Biochemist: The target is the small subunit of a glycerol dehydratase reactivation factor from Thermincola, or possibly one domain of it.

Target sequence: MNMEQELERRPVISLLRPRGLDADRKFSKLVSAIKAGMEEESVPWLEGEEEGALSAAELALRGARQSRLGVGIGIDPACSIAVYFNRGENSEPLFLLSADWASEKVARLVGTNAARLVKKIPFKDLAGLGHKQ

Starting binder, an 80-residue minibinder: NEEKRNKKKFYRALREAEEKLKRLEEKTTNEEGKKAIKEAQEKLKKYKKEAEKAPSIDEEKLKLKILLIMMRLMAVLMFQ

Structure prediction before any mutation:
């Protein structure tokens, strides 16, 4: 079994982002925070880059369709963040945060609770924010 | 006035969440899901009242509380 087939078979959360924003400090910190949240919960994730002007919601939908867990996270150039759960039909994202919401604390919480959603365990509450896990 | 700006930002975020809950309620047919949505709406109403009474608010903390409510609701809706 090659690596591509293994990745397609592994149950991962799919995080999709636009190509080419690696030098943007705010964007990069938010992406890293989302990943940190999922890593803290020990849920595997795969990061993908998309070309074009896709919204956070469109990215999250694509991610959810690629994910065997049915969970996708999208972040767009404006730093809006979306979470999508694909249960077999097109639906609105379960959660869409406009750029006004985007902070490292919020992005980390998104990653943490996306992972906890997959594991079906209680979400991390506000009391845990501001502490490293 | 910074405090007025903070409350305005919070109320905008709260309205955004309330509108999303309304759309979810219209699409949800499951009684357990409907109950969960109503519980989330009641929690948002409580935070709104608290913000109205307080002379100052921690905008980021309140927005994180809203986020947590919405994500917990997502769990209920996802696993029915």
């Amino acid at each position: 079994m090659n690596m591509e087939q293994e990745l397609e078979r592994r149950p991962v959360i799919s995080l999709l982002r636009p190509r080419g924003l690696d030098a943007d400090r705010k964007f990069s910190k938010l992406v890293s925070a989302i990943k940190a949240g999922m890593e803290e919960e020990s849920v595997p994730w795969l990061e993908g880059e998309e070309e074009g002007a896709l919204s956070a919601a469109e990215l999250a939908l694509r991610g959810a369709r690629q994910s065997r867990l049915g969970v996708g996270i999208g972040i767009d150039p404006a730093c809006s963040i979306a979470v999508y759960f694909n249960r077999g039909e097109n639906s609105e994202p379960l959660f869409l945060l406009s750029a006004d919401w985007a902070s490292e604390k919020v992005a980390r919480l998104v990653g943490t609770n996306a992972a906890r959603l997959v594991k079906k365990i209680p979400f991390k509450d506000l009391a845990g924010l501001g502490h490293k896990q | 006035n910074e405090e007025k700006r903070n409350k305005k930002k919070f109320y905008r975020a709260l309205r955004e969440a309330e509108e999303k809950l309304k759309r979810l309620e219209e699409k949800t047919t499951n009684e357990e899901g409907k109950k969960a949505i109503k519980e989330a709406q009641e929690k948002l109403k409580k935070y709104k009242k608290e913000a109205e009474k307080a002379p100052s608010i921690d905008e980021e903390k309140l927005k994180l509380k809203i986020l947590l409510i919405m994500m917990r609701l997502m769990a209920v809706l996802m696993f029915q």

Where is the site?

Structural biologist: It spans strands, loops and helices, with hydrophobic target residues such as F95, W101 and L109 flanked by acidic E92 and D100. The binder meets it with helices 1 and 3. Positions up to 80 here are the binder's, and higher ones are the target's. All structures and outcomes are computer predictions, with no binding measured.

Biochemist: What happens in the first round, L68F+R72V?

Structural biologist: In helix 3, L68 rests against the target's K124 and D125, while R72 touches F123 and hydrogen-bonds to its backbone. The pair is predicted to be damaging. The binder can no longer be placed reliably, perhaps because valine cannot make that bond.

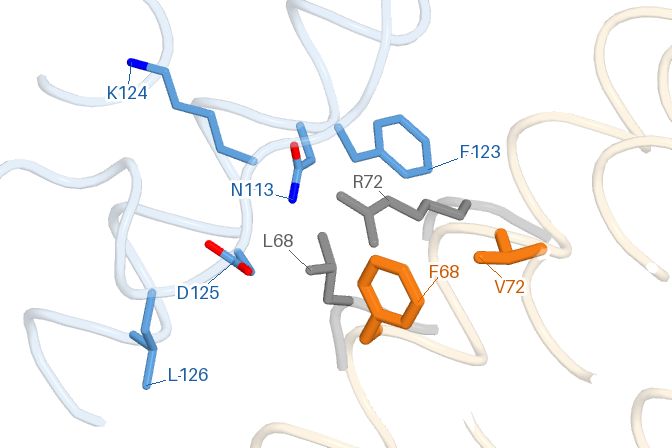
L68F+R72V near the target's F123, K124 and D125, with old side chains gray, new ones orange and target residues blue. Only one of the repeated predictions is pictured each time, with dashes for its possible hydrogen bonds; the text goes by what most predictions agree on, which may be fewer bonds.

Biochemist: And L67A+L68F?

Structural biologist: L67 lies against F95 and L109, and L68 against K124 and D125. This is a predicted loss, with an uncertain pose. Alanine may leave a hydrophobic gap, though the phenylalanine could also be responsible.

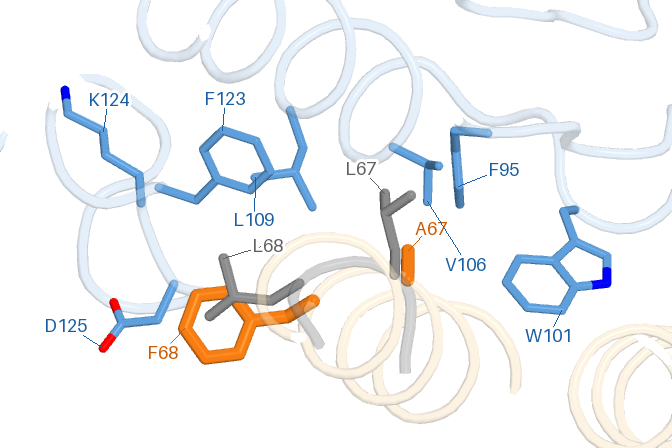
L67A+L68F with the target's F95, L109, K124 and D125.

Biochemist: What about K63F+R72I?

Structural biologist: K63, in helix 3, leans on W101 and hydrogen-bonds to the D100 backbone, as R72 does to that of F123. The edits are expected to reduce affinity. No clear pose emerges, plausibly because both side-chain hydrogen-bond donors are gone.

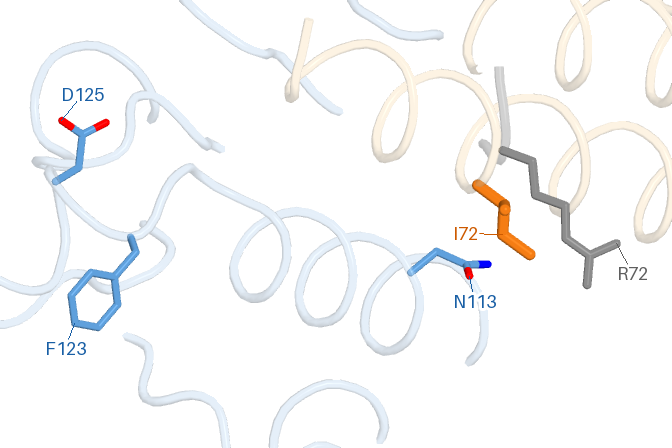
R72I beside the target's N113, F123 and D125.

Biochemist: How does K9R+Q80G fare?

Structural biologist: K9, in helix 1, has no lasting contact, and the terminal Q80 grazes R87. The result is a large predicted gain, and this becomes the running best. R9 brushes D100, and G80 touches nothing. Nearby, the binder's R12 settles against D100, and E16 hydrogen-bonds to S98 despite nearing D100's like charge. L67 and M70 loosen from F95, and R72 loses its backbone bond. Helix 1 may be better seated, but neither edit can be credited alone.

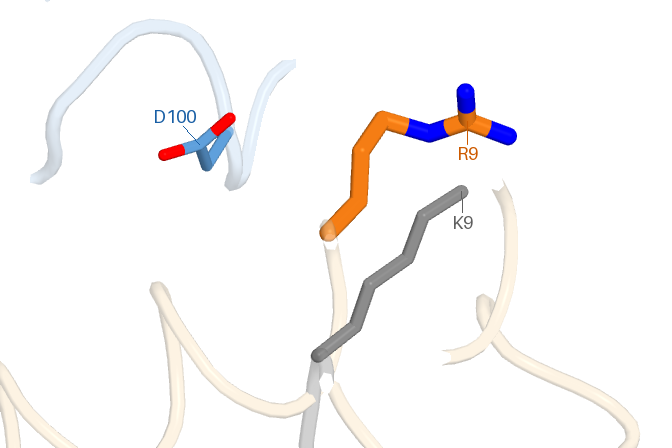
K9R near the target's D100.

Biochemist: With those carried forward, what does M71A+A75M do?

Structural biologist: M71, in helix 3, now nestles among F95, L109, V110 and N113, while A75 has no regular partner. A large loss is predicted, and the binding mode becomes unclear. Removing the central methionine probably opens a cavity, and the added one may not fit.

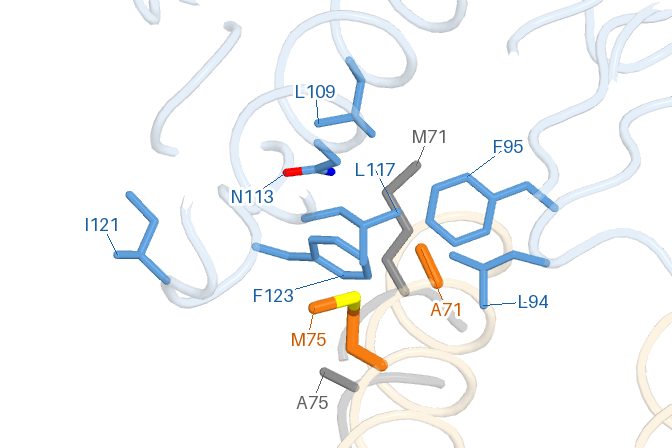
M71A+A75M among the target's F95, L109, N113 and L117.

Biochemist: And E16W+K61N?

Structural biologist: E16 hydrogen-bonds to S98 and W101, close to D100, while K61 in helix 3 is free of the target. The pair is predicted to be tolerated, with essentially no change, so the running best stays. W16 lies against F95, L97 and W101, and N61 stays free. The binder's K20 gains F95 and A75 gains K120, but K20 and R23 lose salt bridges to E92. New packing seems to offset lost polar contacts.

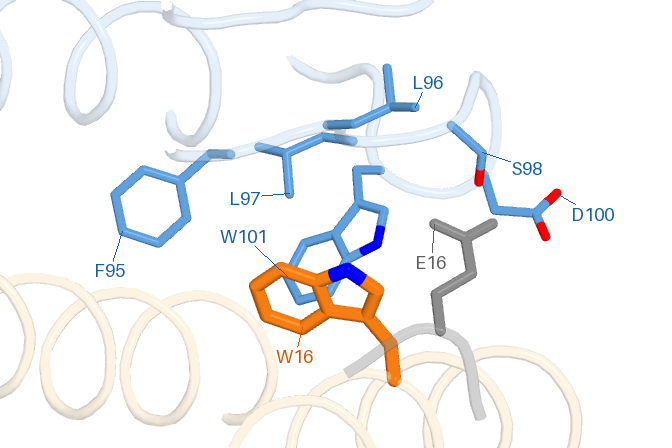
E16W with the target's F95, L97, S98, D100 and W101.

Biochemist: What about M78T on its own?

Structural biologist: M78, late in helix 3, reaches F85, L94 and L117. The edit is expected to reduce affinity sharply. Threonine keeps only F85, and helix 1 loses some contact with D100 and E92. A short, polar side chain probably cannot span this hydrophobic patch.

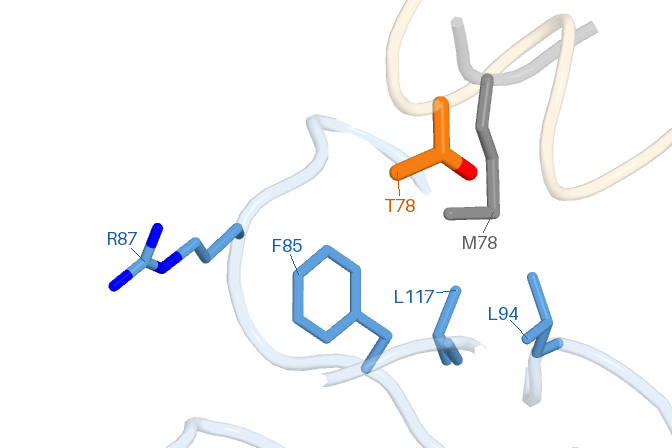
M78T with the target's F85, L94 and L117.

Biochemist: Where does A13I+K63A lead?

Structural biologist: A13, in helix 1, and K63 both flank W101, with K63 also bonded to the D100 backbone. It leads to a large predicted loss and no dependable pose. Isoleucine might crowd the tryptophan, while alanine gives up the hydrogen bond.

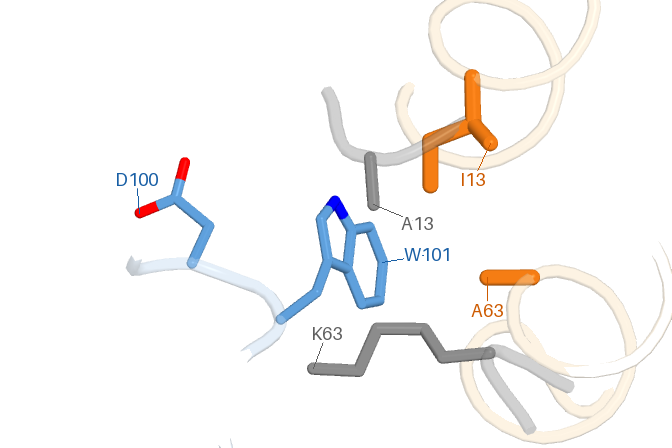
A13I+K63A beside the target's D100 and W101.

Biochemist: And L64V+R72A?

Structural biologist: L64, in helix 3, sits against K105, V106 and L109, whereas R72 no longer holds the target. The pair is predicted to be very damaging, leaving the placement in doubt. Valine has less reach and suits helices less well, although every R72 replacement so far has also accompanied a loss.

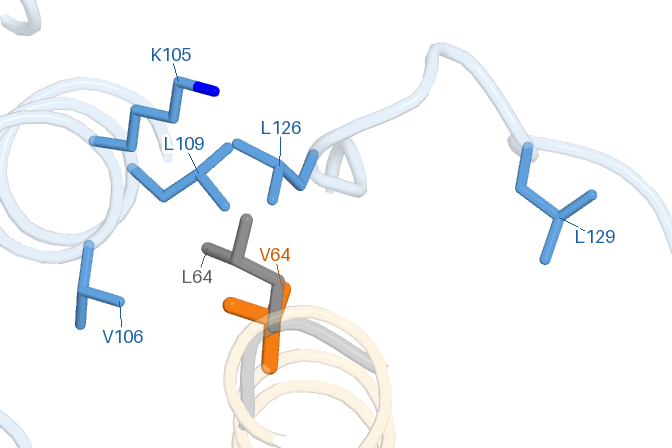
L64V near the target's K105, V106 and L109.

Biochemist: What does L68P+A75S do?

Structural biologist: Neither residue consistently touches the target in the running best. The predicted loss is large, with no settled pose. Proline likely disrupts helix 3, which carries much of the interface.

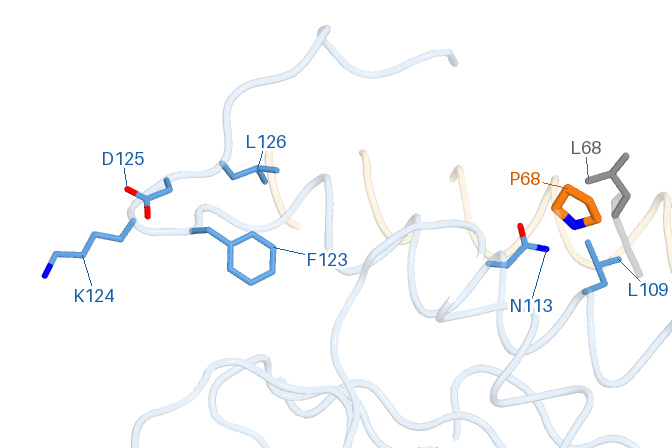
L68P near the target's L109, N113 and F123.

Biochemist: How about L68Q+M74W?

Structural biologist: L68 has no fixed partner, and M74, in the same helix, covers L94 and F95. Affinity is expected to fall steeply. The complex is poorly defined, possibly because tryptophan is too bulky against that strand.

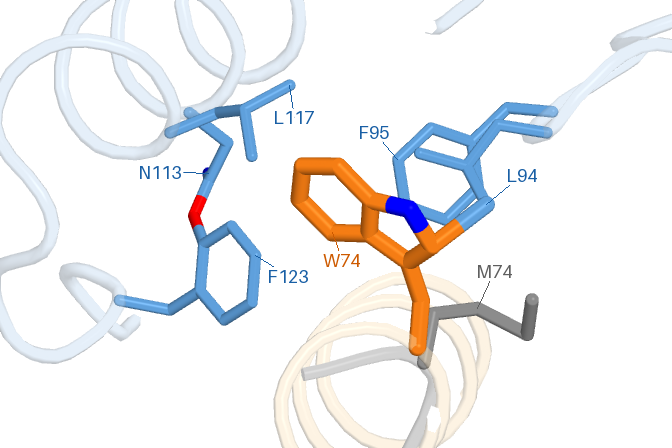
M74W with the target's L94 and F95.

Biochemist: And K61E+M74L?

Structural biologist: K61 is unengaged, and M74 lies on L94 and F95. This too is predicted to be highly damaging, without a trustworthy pose. The strand may favor methionine's flexible, unbranched chain, but the charge reversal at 61 could contribute.

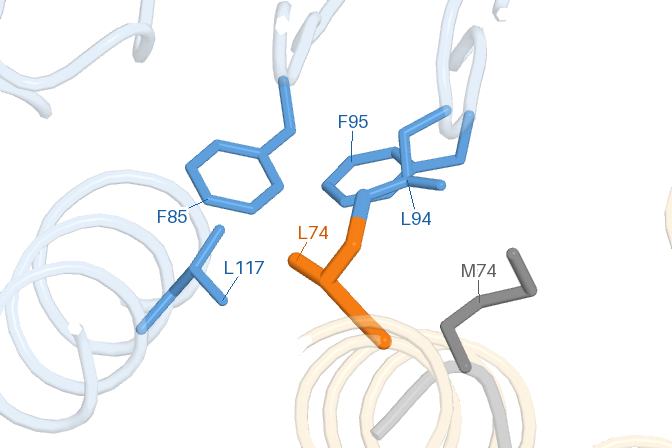
M74L with the target's F85, L94 and F95.

Biochemist: What comes of K27L+K65I?

Structural biologist: K27, in helix 1, only skims E92, and K65, in helix 3, makes no persistent contact. A large predicted loss follows, and the pose is unresolved. Such sparse contacts don't explain it.

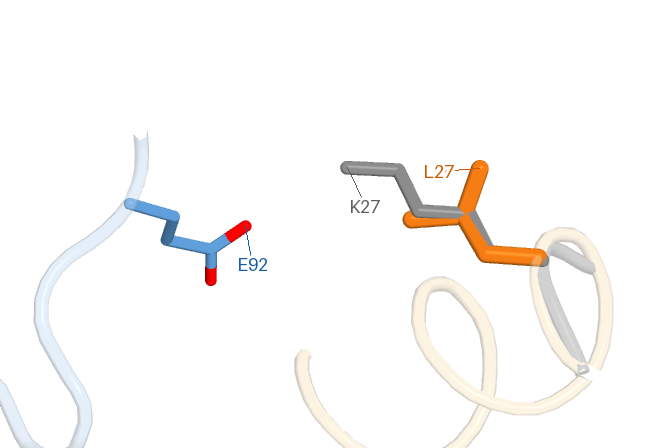
K27L near the target's E92, with the variant laid onto the earlier design's pose.

Biochemist: What about L64G+L67F?

Structural biologist: L64 meets K105, V106 and L109, and L67 meets L97 and L109. The pair is expected to reduce affinity greatly. F67 adds F95, V110 and N113, but G64 merely brushes L109 and L126, and the binder's M71 loses L109 and V110. The ring may displace M71, while glycine sacrifices packing and helix stability.

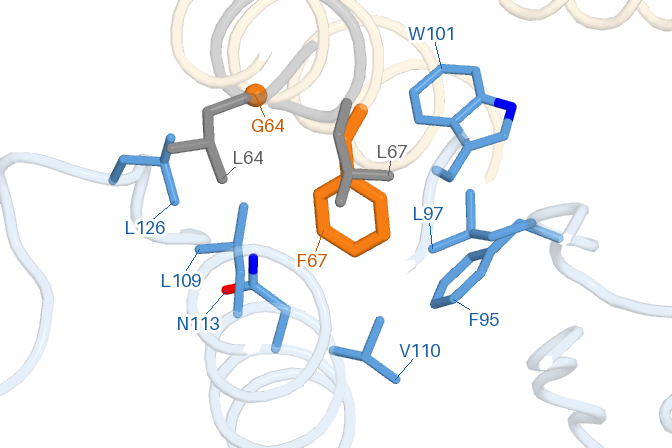
L64G+L67F among the target's F95, L97, L109, V110 and N113.

Biochemist: And R12Y+R72G?

Structural biologist: R12, in helix 1, rests on D100 and forms a salt bridge with it, while R72 is unpartnered. The predicted loss is severe, and no credible pose remains. Tyrosine cannot supply the charge, and glycine may weaken helix 3.

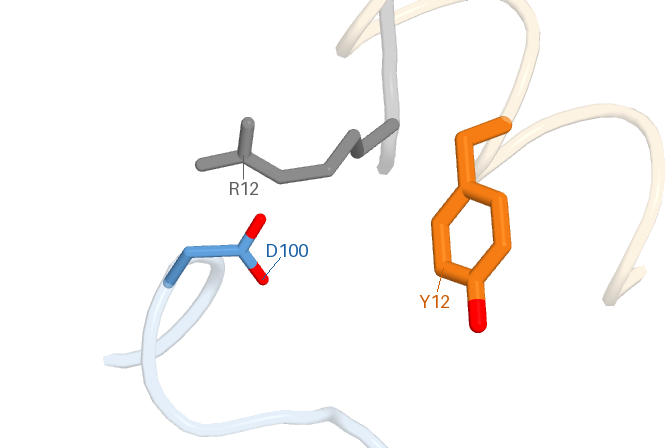
R12Y beside the target's D100.

Biochemist: How does K61R+F79D turn out?

Structural biologist: K61 has no stable contact, and F79, at the end of helix 3, touches L117. The edits are predicted to be strongly damaging, with the binder's position uncertain. A carboxylate facing leucine is the likelier cause, though it isn't isolated.

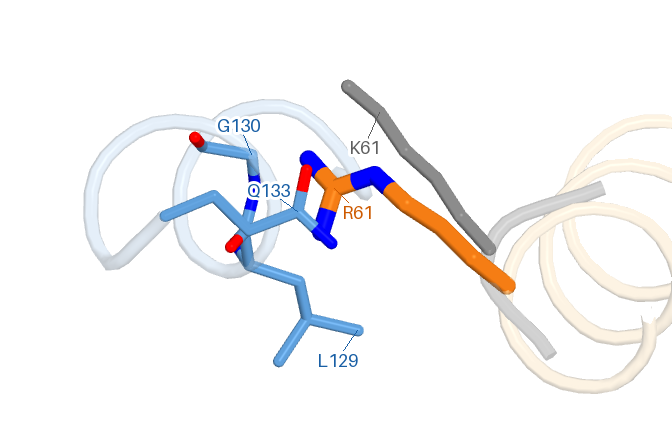
K61R near the target's L129, G130 and Q133, with the variant laid onto the earlier design's pose.

Biochemist: What does R5E+M70L do?

Structural biologist: R5, early in helix 1, is clear of the target, and M70, in helix 3, lightly touches F95. The pair is predicted to be advantageous and becomes the running best. E5 stays clear, and L70 still skims F95. The binder's L68 picks up L109, while K20 loses a hydrogen bond to the P93 backbone. These small shifts don't clearly account for the gain.

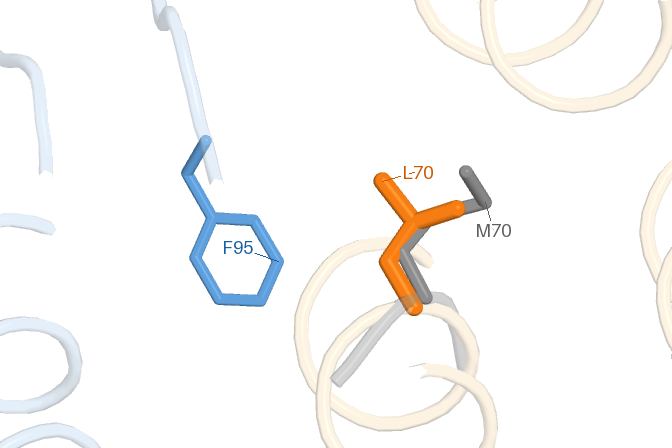
M70L beside the target's F95.

Biochemist: On that background, what about R12L?

Structural biologist: R12 still lies against D100 in a salt bridge. Its replacement brings a large predicted loss. Leucine makes no lasting contact, E16 loses its bond to S98, and M71 slips off L109. This single edit suggests that the charge pair anchors helix 1, consistent with the round containing R12Y.

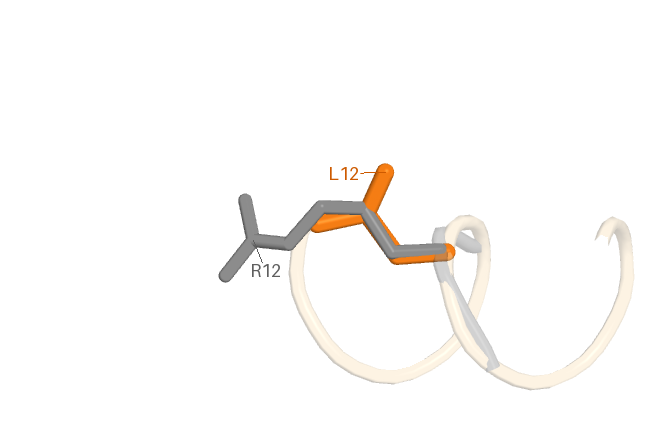
R12L, with the old binder laid onto the new pose and no target residue close enough to draw.

Biochemist: And L68E?

Structural biologist: L68 now touches L109. The edit is expected to enhance affinity, and it is kept. Glutamate retains that contact, and the binder's K20 gains F95. Position 68 may be an edge where the side chain's carbon stem suffices, but no new salt bridge explains the gain. Phenylalanine, proline and glutamine appeared here only alongside other edits.

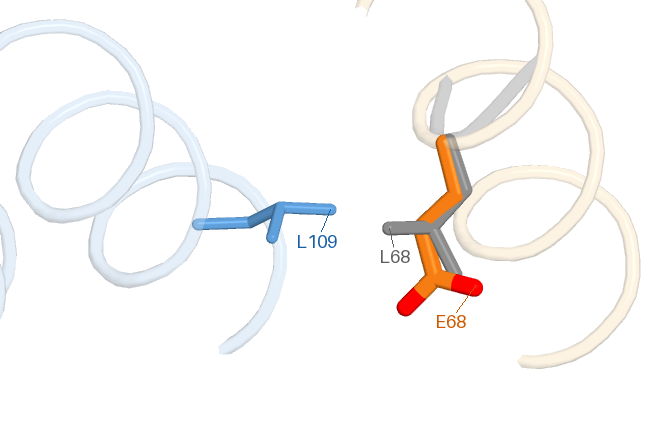
L68E against the target's L109.

Biochemist: Which design is best overall?

Structural biologist: The one carrying R5E+K9R+L68E+M70L+Q80G, a large predicted gain over the start, with a confidently modelled interface.

Final sequence: NEEKENKKRFYRALREAEEKLKRLEEKTTNEEGKKAIKEAQEKLKKYKKEAEKAPSIDEEKLKLKILEILMRLMAVLMFG

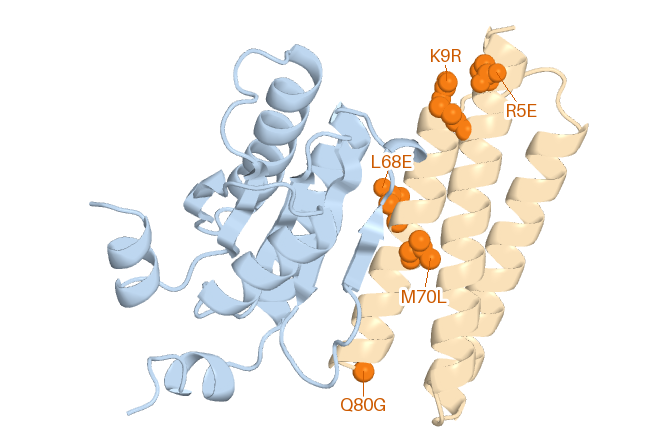
The final complex, with the target pale blue, the binder pale orange and side chains that differ from the start as orange spheres.

Biochemist: So what does this target want from a binder?

Structural biologist: The predictions favor a hydrophobic face on helix 3: leucines at 64 and 67 against the target's L109, methionines at 71, 74 and 78 along F95, L94 and F85, and phenylalanine at 79. Around the target's W101, they favor keeping small A13 and the hydrogen-bonding K63. They also favor charged edges, with R12 paired to D100, R23 and K27 to E92, and E60 to K105, plus glutamate at 68.

They disfavor shortening or enlarging the central hydrophobic side chains, putting proline or glycine within helix 3, and removing the charge at 12. The evidence is clearest for R12, M78 and E68, since the other positions were edited only in pairs or not at all.